# Reshaping a nanobody against a nucleotidyltransferase domain protein

The target was a nucleotidyltransferase domain-containing protein from Gammaproteobacteria.

Target sequence: MKIQNKHKQAIIEIARNTITEPCEILAFGSRVNGDAHDGSDLDLVIISQKQCAIDSEMFVNFKNRLQESNIPILVQVMDWYAIPESFRQNIARKNERLMII

Starting nanobody, numbered sequentially rather than by an antibody scheme: EVQVVESGGGLVQPGGSLRLSCAASGFTFDTNYIDYAWYRQAPGNQHERVAIITYRGRIRYRDSVKGRFTISRDNAKNTGYLQMNSLKSEDTAVYYCATFDNSGDPSNYNRSYWGQGTQVTVSS

A model of the two together, with the target as the first chain:
Amino acid sequence: MKIQNKHKQAIIEIARNTITEPCEILAFGSRVNGDAHDGSDLDLVIISQKQCAIDSEMFVNFKNRLQESNIPILVQVMDWYAIPESFRQNIARKNERLMII
Amino acid sequence: EVQVVESGGGLVQPGGSLRLSCAASGFTFDTNYIDYAWYRQAPGNQHERVAIITYRGRIRYRDSVKGRFTISRDNAKNTGYLQMNSLKSEDTAVYYCATFDNSGDPSNYNRSYWGQGTQVTVSS
Repeated sequence: MKIQNKHKQAIIEIARNTITEPCEILAFGSRVNGDAHDGSDLDLVIISQKQCAIDSEMFVNFKNRLQESNIPILVQVMDWYAIPESFRQNIARKNERLMII
Repeated sequence: EVQVVESGGGLVQPGGSLRLSCAASGFTFDTNYIDYAWYRQAPGNQHERVAIITYRGRIRYRDSVKGRFTISRDNAKNTGYLQMNSLKSEDTAVYYCATFDNSGDPSNYNRSYWGQGTQVTVSS
């Protein structure tokens, strides 16, 4: 994905400090498919190993920590189990793994 | 249960305009904490975000639609809008409305709610 390493590491650190359920976090959208510029938003999806949406407090806390951080772009976070199947199919076609928790 | 329904799609010629509506209902949490976003998908492409208006009022557009599209919302009606002007053939896609909950309500474990999509076709 197209992103500065310091911002990527900040996102990883925030996720580790806010999400305690086993999950995979994938990037998709413009920063993965080559349409991004420095101001583009980053699209993330969380896939829980429980095969259901992660705890809502963890999810919102992750989003809020990203908004409070020095990361200069909007990071949009979705839950895999709360998006349409057609979105899931397209994300599965082209994505990059950010991390596993 | 939360429902999100898009409307306003259709067939237009290049240079034309459409206004999409996103009617949201059935929320059990504070609707002042909802973001509205519009995504689109053309055949063979990934979904891409076209516009977002956050619950705090921050607006972001995809570069390819800046100056042509305007996102707005009416919180009294729980409705988001996308005004699309100067439409081009590359705007042809299914447009999805998404709502994102920022309330932090622990009883609401669905993070987002999506409509079924409305087709926009720009063809001469």

However plausible they seem, the structures and binding effects described here were computed, not measured.

## CDR2 and the flanks of CDR3

Round 1 combined R60F and F100N, and was predicted to weaken binding greatly. The nanobody's Arg60 had formed a salt bridge with target Asp41, while its Phe100 had rested against target Gln76 and Met78. Losing either the charge or the ring could have hurt, but no reliable complex emerged to inspect.

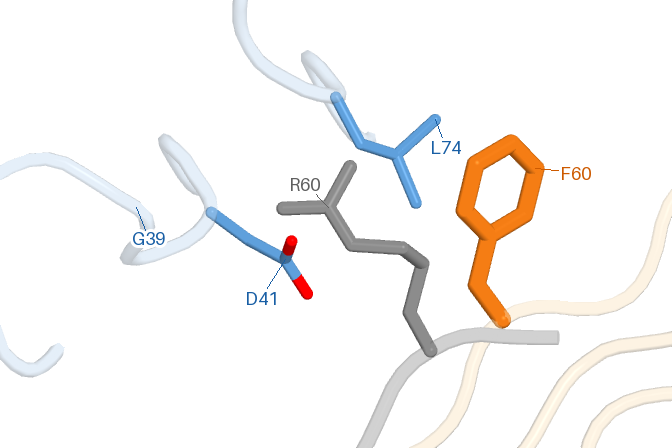
R60F near target Asp41 and Leu74, with the old side chain gray, the new one orange and target residues blue. The close-ups each come from a single predicted structure, whose polar contacts are dashed; some don't hold up in repeat predictions, and the text doesn't count them.

With P106S and S112K in round 2, the modelled interface deteriorated sharply from the start. Binder Pro106 had only grazed target Ser56, whereas binder Ser112 had hydrogen-bonded to the backbone of target Ala82. A long, charged lysine may fit poorly there, though the new pose was too uncertain to tell.

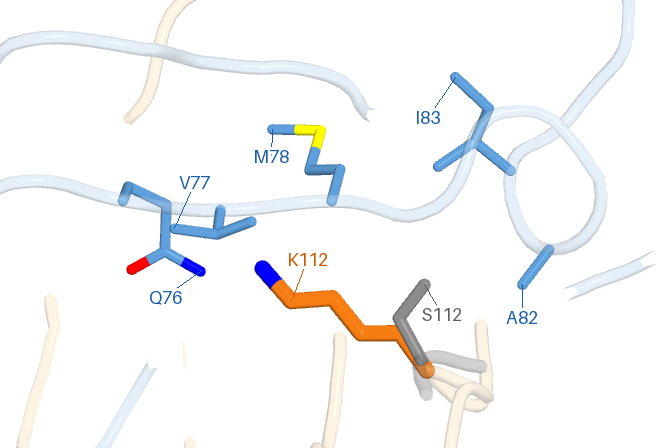
S112K beside target Met78, Ala82 and Ile83.

Round 3, N102W with R111K, was predicted to bind far more weakly than the start. Binder Asn102 had hydrogen-bonded to target Lys63, and binder Arg111 to the backbone of target Ile54. Both bonds were at risk, but without a trustworthy pose the cause stayed open.

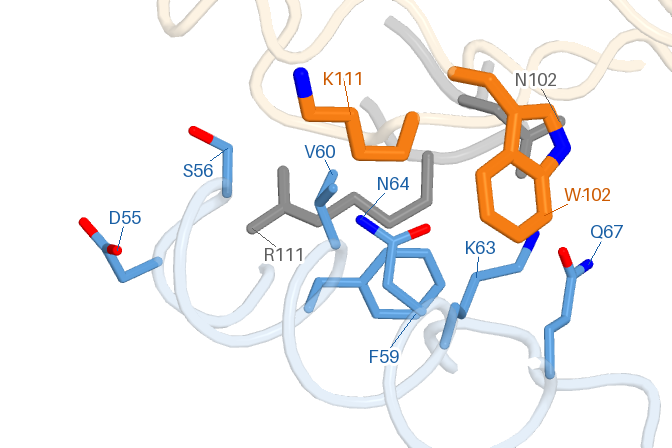
R111K and N102W near target Ser56, Phe59 and Lys63.

Round 4 paired R60S with F100W and was predicted to strengthen binding. The short serine hydrogen-bonded to target Asp41 in place of the salt bridge. Tryptophan's larger ring kept target Gln76 and traded Met78 for Phe59 and Lys63. Elsewhere, binder Arg49 gained a salt bridge to target Asp43, while binder Asn102 lost its hydrogen bond. Neither replacement could be credited alone, and both entered the template, the best design so far and the basis for subsequent changes.

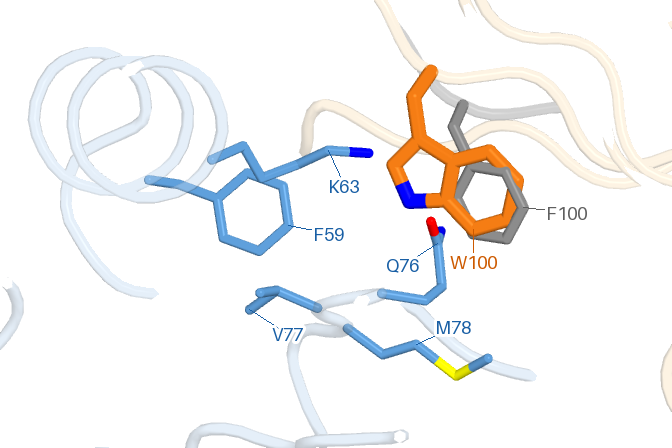
F100W among target Phe59, Lys63, Gln76 and Met78.

S60D and S112A followed in round 5, and the modelled interface deteriorated severely, leaving no dependable pose. Aspartate may have been repelled by target Asp41, the serine's former partner. Alanine, meanwhile, lacks a hydroxyl to offer the backbone of target Ala82.

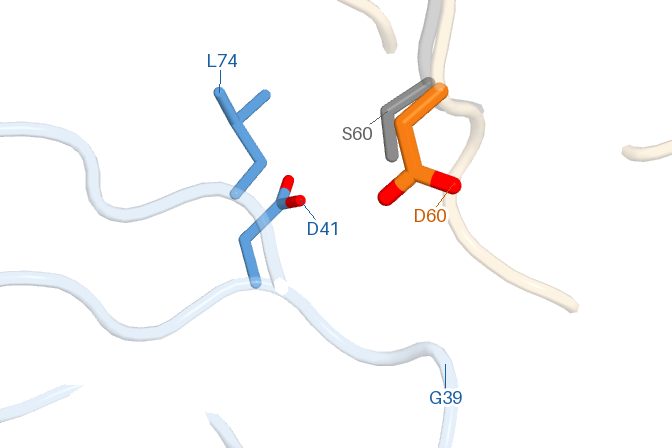
S60D next to target Asp41 and Leu74.

In round 6, S60G plus G104D was predicted to bind much more weakly than the template. Glycine gave up the hydrogen bond to target Asp41, and the new aspartate brushed target Glu57 and Val60. The missing bond, the neighbouring negative charges or both could have been responsible.

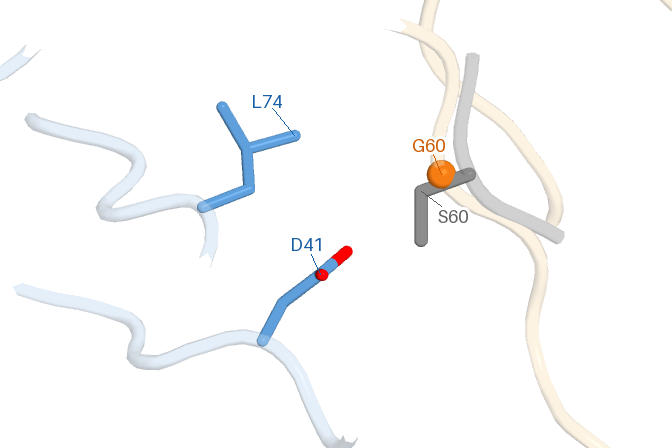
S60G alongside target Asp41 and Leu74.

Round 7 introduced D105N and S112M, and the modelled interface improved. Binder position 105 had no lasting contact before or after. Met112 bonded to target Ala82 backbone to backbone and added packing against target Ile83, Pro84 and Phe87. Covering that nonpolar patch with a flexible, greasy side chain seemed the likelier explanation, although binder Asn102 also regained its bond to target Lys63. Both replacements joined the template.

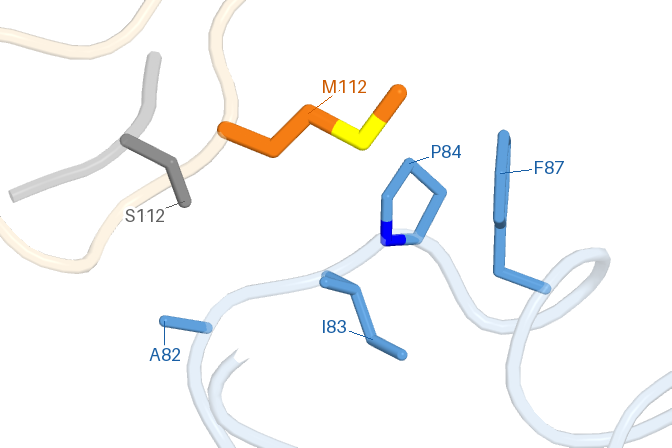
S112M with target Ala82, Ile83, Pro84 and Phe87.

## Along the CDR3 loop

N110G, in round 8, was predicted to weaken binding. In the template, binder Asn110 hydrogen-bonded to target Asp79 and the backbone of Ile54, and lay against Ala53 and Phe59. Glycine only skimmed this surface, suggesting that the amide side chain had helped anchor the loop.

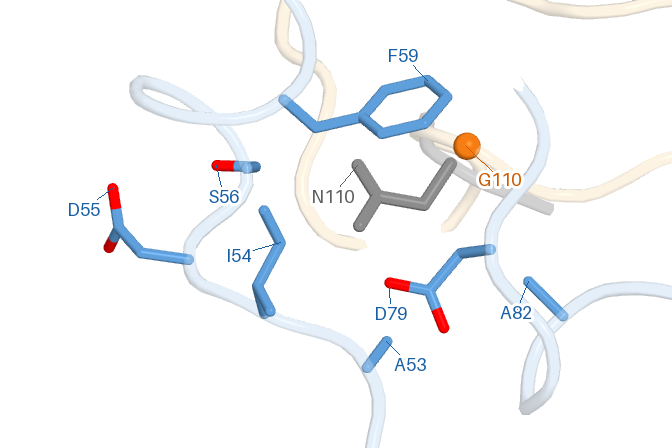
N110G near target Ile54, Phe59 and Asp79.

The design carrying N102I in round 9 was predicted to bind more weakly. Isoleucine still touched target Lys63 but could not reproduce asparagine's hydrogen bond to it, and binder Asn110 lost its bond to target Asp79. Nonpolar contact apparently did not repay those losses.

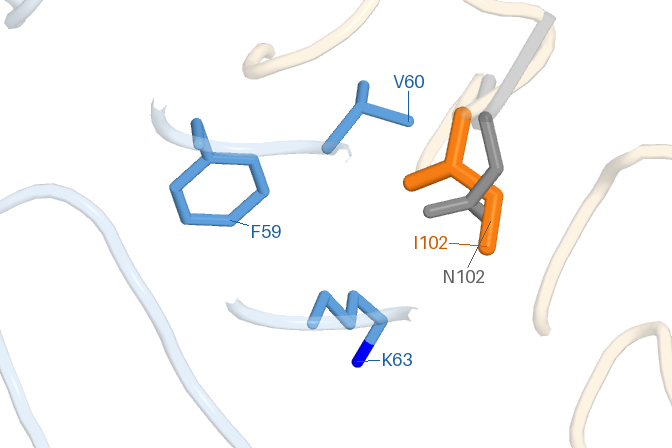
N102I beside target Phe59, Val60 and Lys63.

Round 10 tried W100H, and the modelled interface deteriorated. Binder Trp100 by now rested on target Met78, as did the histidine. The smaller, more polar ring probably covered that methionine less well. Further off, binder Arg56 lost contact with target Gln67, and binder Asn110 its bond to target Asp79.

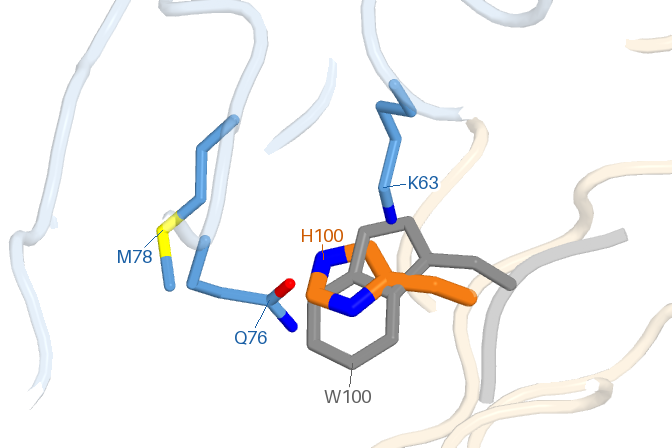
W100H near target Lys63, Gln76 and Met78.

In round 11, Y109G was predicted to strengthen binding and became part of the template. The tyrosine had leaned on target Ser56, Glu57 and Val60, whereas glycine hardly reached Ser56. The contacts did not explain the gain, though glycine may have relieved crowding or let the loop bend more comfortably.

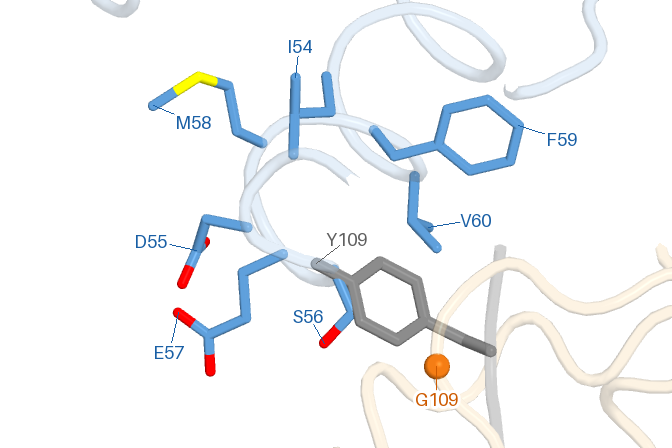
Y109G by target Ser56, Glu57 and Val60.

## The CDR3 tip and CDR2

Round 12's N105G left predicted binding essentially unchanged, so the template kept asparagine. That residue had only brushed target Ser56, and glycine made no consistent contact, so there was probably little to lose.

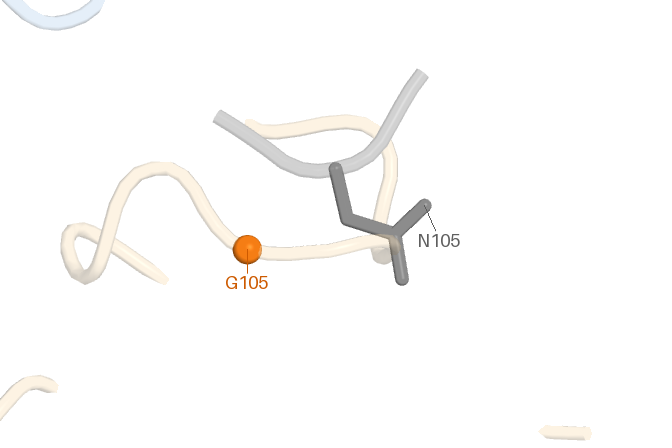
N105G, with no target residue close enough to be drawn.

With R56K in round 13, the modelled interface held about level, and the replacement was not adopted. Lysine lay against target Asn64 instead of Gln67 and Glu68, but preserved the salt bridge to Glu68. The positive charge seemed to matter more than the side chain carrying it.

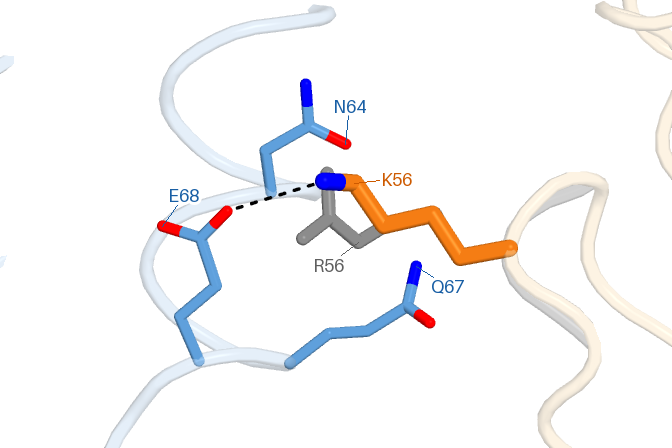
R56K facing target Asn64, Gln67 and Glu68.

## CDR3 between target Ser56 and Phe87

Round 14 brought N110Y, which was predicted to weaken binding substantially. Tyrosine settled against target Ala53, Ser56, Phe59 and Ala82, but the hydrogen bonds to target Ile54 and Asp79 vanished. Together with the glycine result, this suggested that well-placed polar groups counted for more here than bulk.

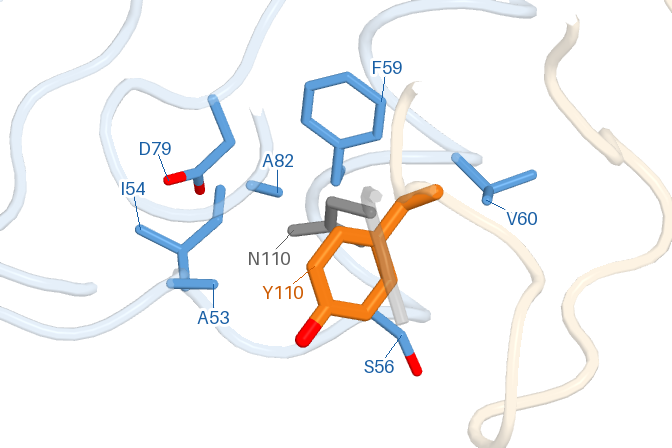
N110Y among target Ala53, Ile54, Phe59 and Asp79.

W100F and M112S restored two starting residues in round 15, and the modelled interface deteriorated markedly. Phenylalanine still met target Met78. Serine held on to the backbone of target Ala82 but abandoned Ile83, Pro84 and Phe87. Uncovering that patch was a plausible cause, although the smaller ring may have contributed.

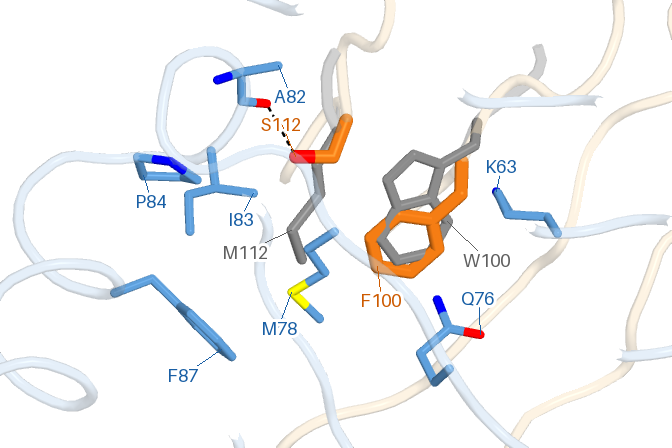
M112S and W100F near target Met78, Ala82, Ile83, Pro84 and Phe87.

Round 16 combined R111P with M112S, giving a design predicted to bind far more weakly. Binder Arg111 now only grazed target Ala82, and proline made fuller contact with target Ala53, Phe59, Asp79 and Ala82. However, serine again surrendered methionine's nonpolar contacts, and binder Trp100 left target Met78. Those losses may have outweighed the new packing, or proline may have strained the loop.

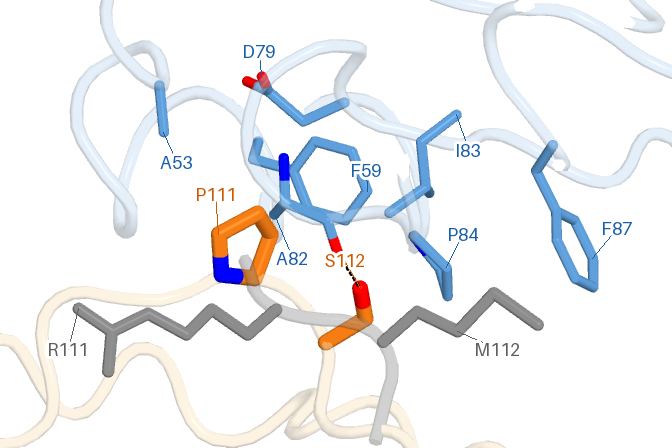
M112S and R111P beside target Phe59, Asp79, Ala82 and Phe87.

For round 17's G104E, the prediction was weaker binding. Glycine had scarcely met target Ser56 and Val60. Glutamate hydrogen-bonded to the first through its backbone and pressed against the second, but brought its charge close to target Glu57. Repulsion probably offset the gains, and binder Asp35 also lost its salt bridge to target Lys63.

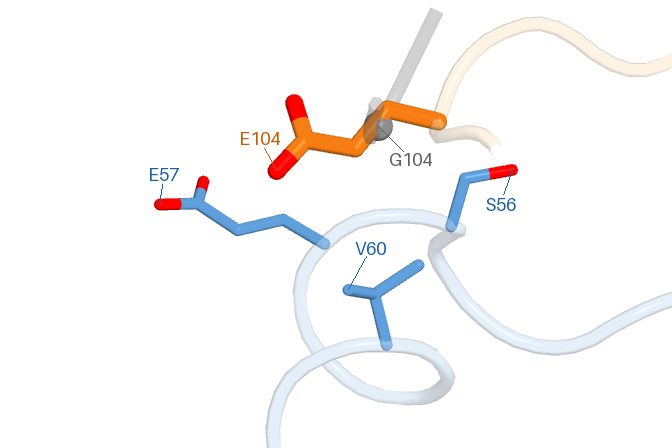
G104E next to target Ser56, Glu57 and Val60.

After N110D in round 18, the modelled interface deteriorated steeply. Aspartate lost the bonds to target Ile54 and Asp79, retaining only a glancing contact with Ala82. Though shaped like asparagine, its charged side chain cannot donate hydrogen bonds and was probably repelled by target Asp79.

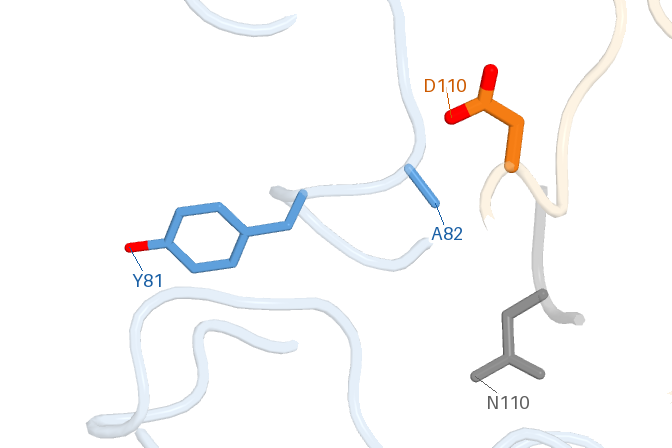
N110D near target Tyr81 and Ala82, with the old binder laid onto the new pose.

Round 19 reversed a charge with R111E and was predicted to weaken binding greatly. Glutamate sat against target Ala82, which arginine had merely brushed, and binder Thr54 lost its hydrogen bond to target Gln67. These changes hardly explained so large an effect, though an acid may be unwelcome in the region of target Asp79.

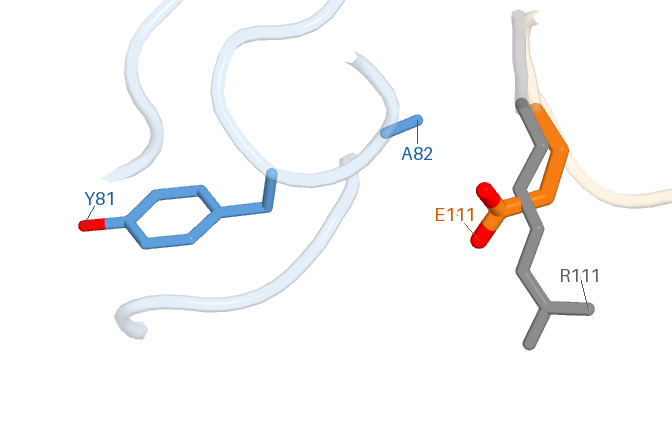
R111E beside target Tyr81 and Ala82.

## The whole interface

The best design was the template from round 11, carrying R60S, F100W, D105N, Y109G and S112M. It was predicted to bind far more tightly than the starting nanobody, with a confidently modelled interface.

Final sequence: EVQVVESGGGLVQPGGSLRLSCAASGFTFDTNYIDYAWYRQAPGNQHERVAIITYRGRISYRDSVKGRFTISRDNAKNTGYLQMNSLKSEDTAVYYCATWDNSGNPSNGNRMYWGQGTQVTVSS

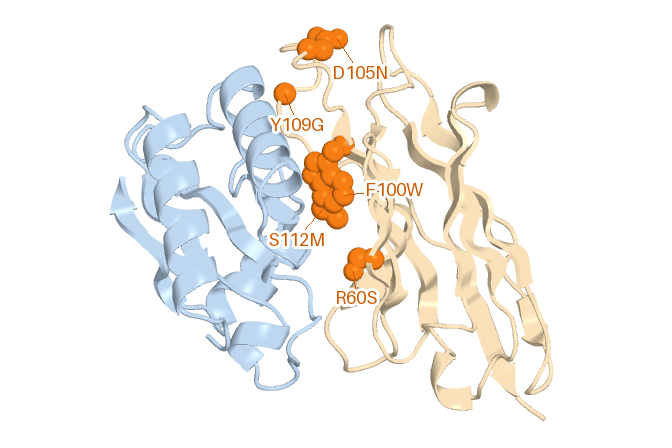
The final complex, with the target pale blue, the binder pale orange and side chains that differ from the start as orange spheres.

The predictions favored a CDR3 that combined nonpolar packing with precise hydrogen bonds. Binder position 100 suited a large aromatic against target Met78, and position 112 a flexible hydrophobic side chain over target Ile83, Pro84 and Phe87. Neutral amides did best at binder position 102, facing target Lys63, and especially at 110, facing target Ile54 and Asp79. Glycine beat tyrosine at 109, while 105 accepted either asparagine or glycine.

In CDR2, the models favored a small hydrogen-bond donor at 60 opposite target Asp41, although that position was only changed in pairs. Either arginine or lysine served at 56, opposite target Glu68. The framework, never varied, supplied Arg49 for salt bridges to target Asp41 and Asp43, and Tyr39, His47 and Trp114 around target Phe87.

The changes to avoid, by these predictions, were removing the amide hydrogen bonds, shrinking the hydrophobic anchors, and adding acids at binder positions 104, 110, 111 and probably 60, which faced a surface with negative charges of its own.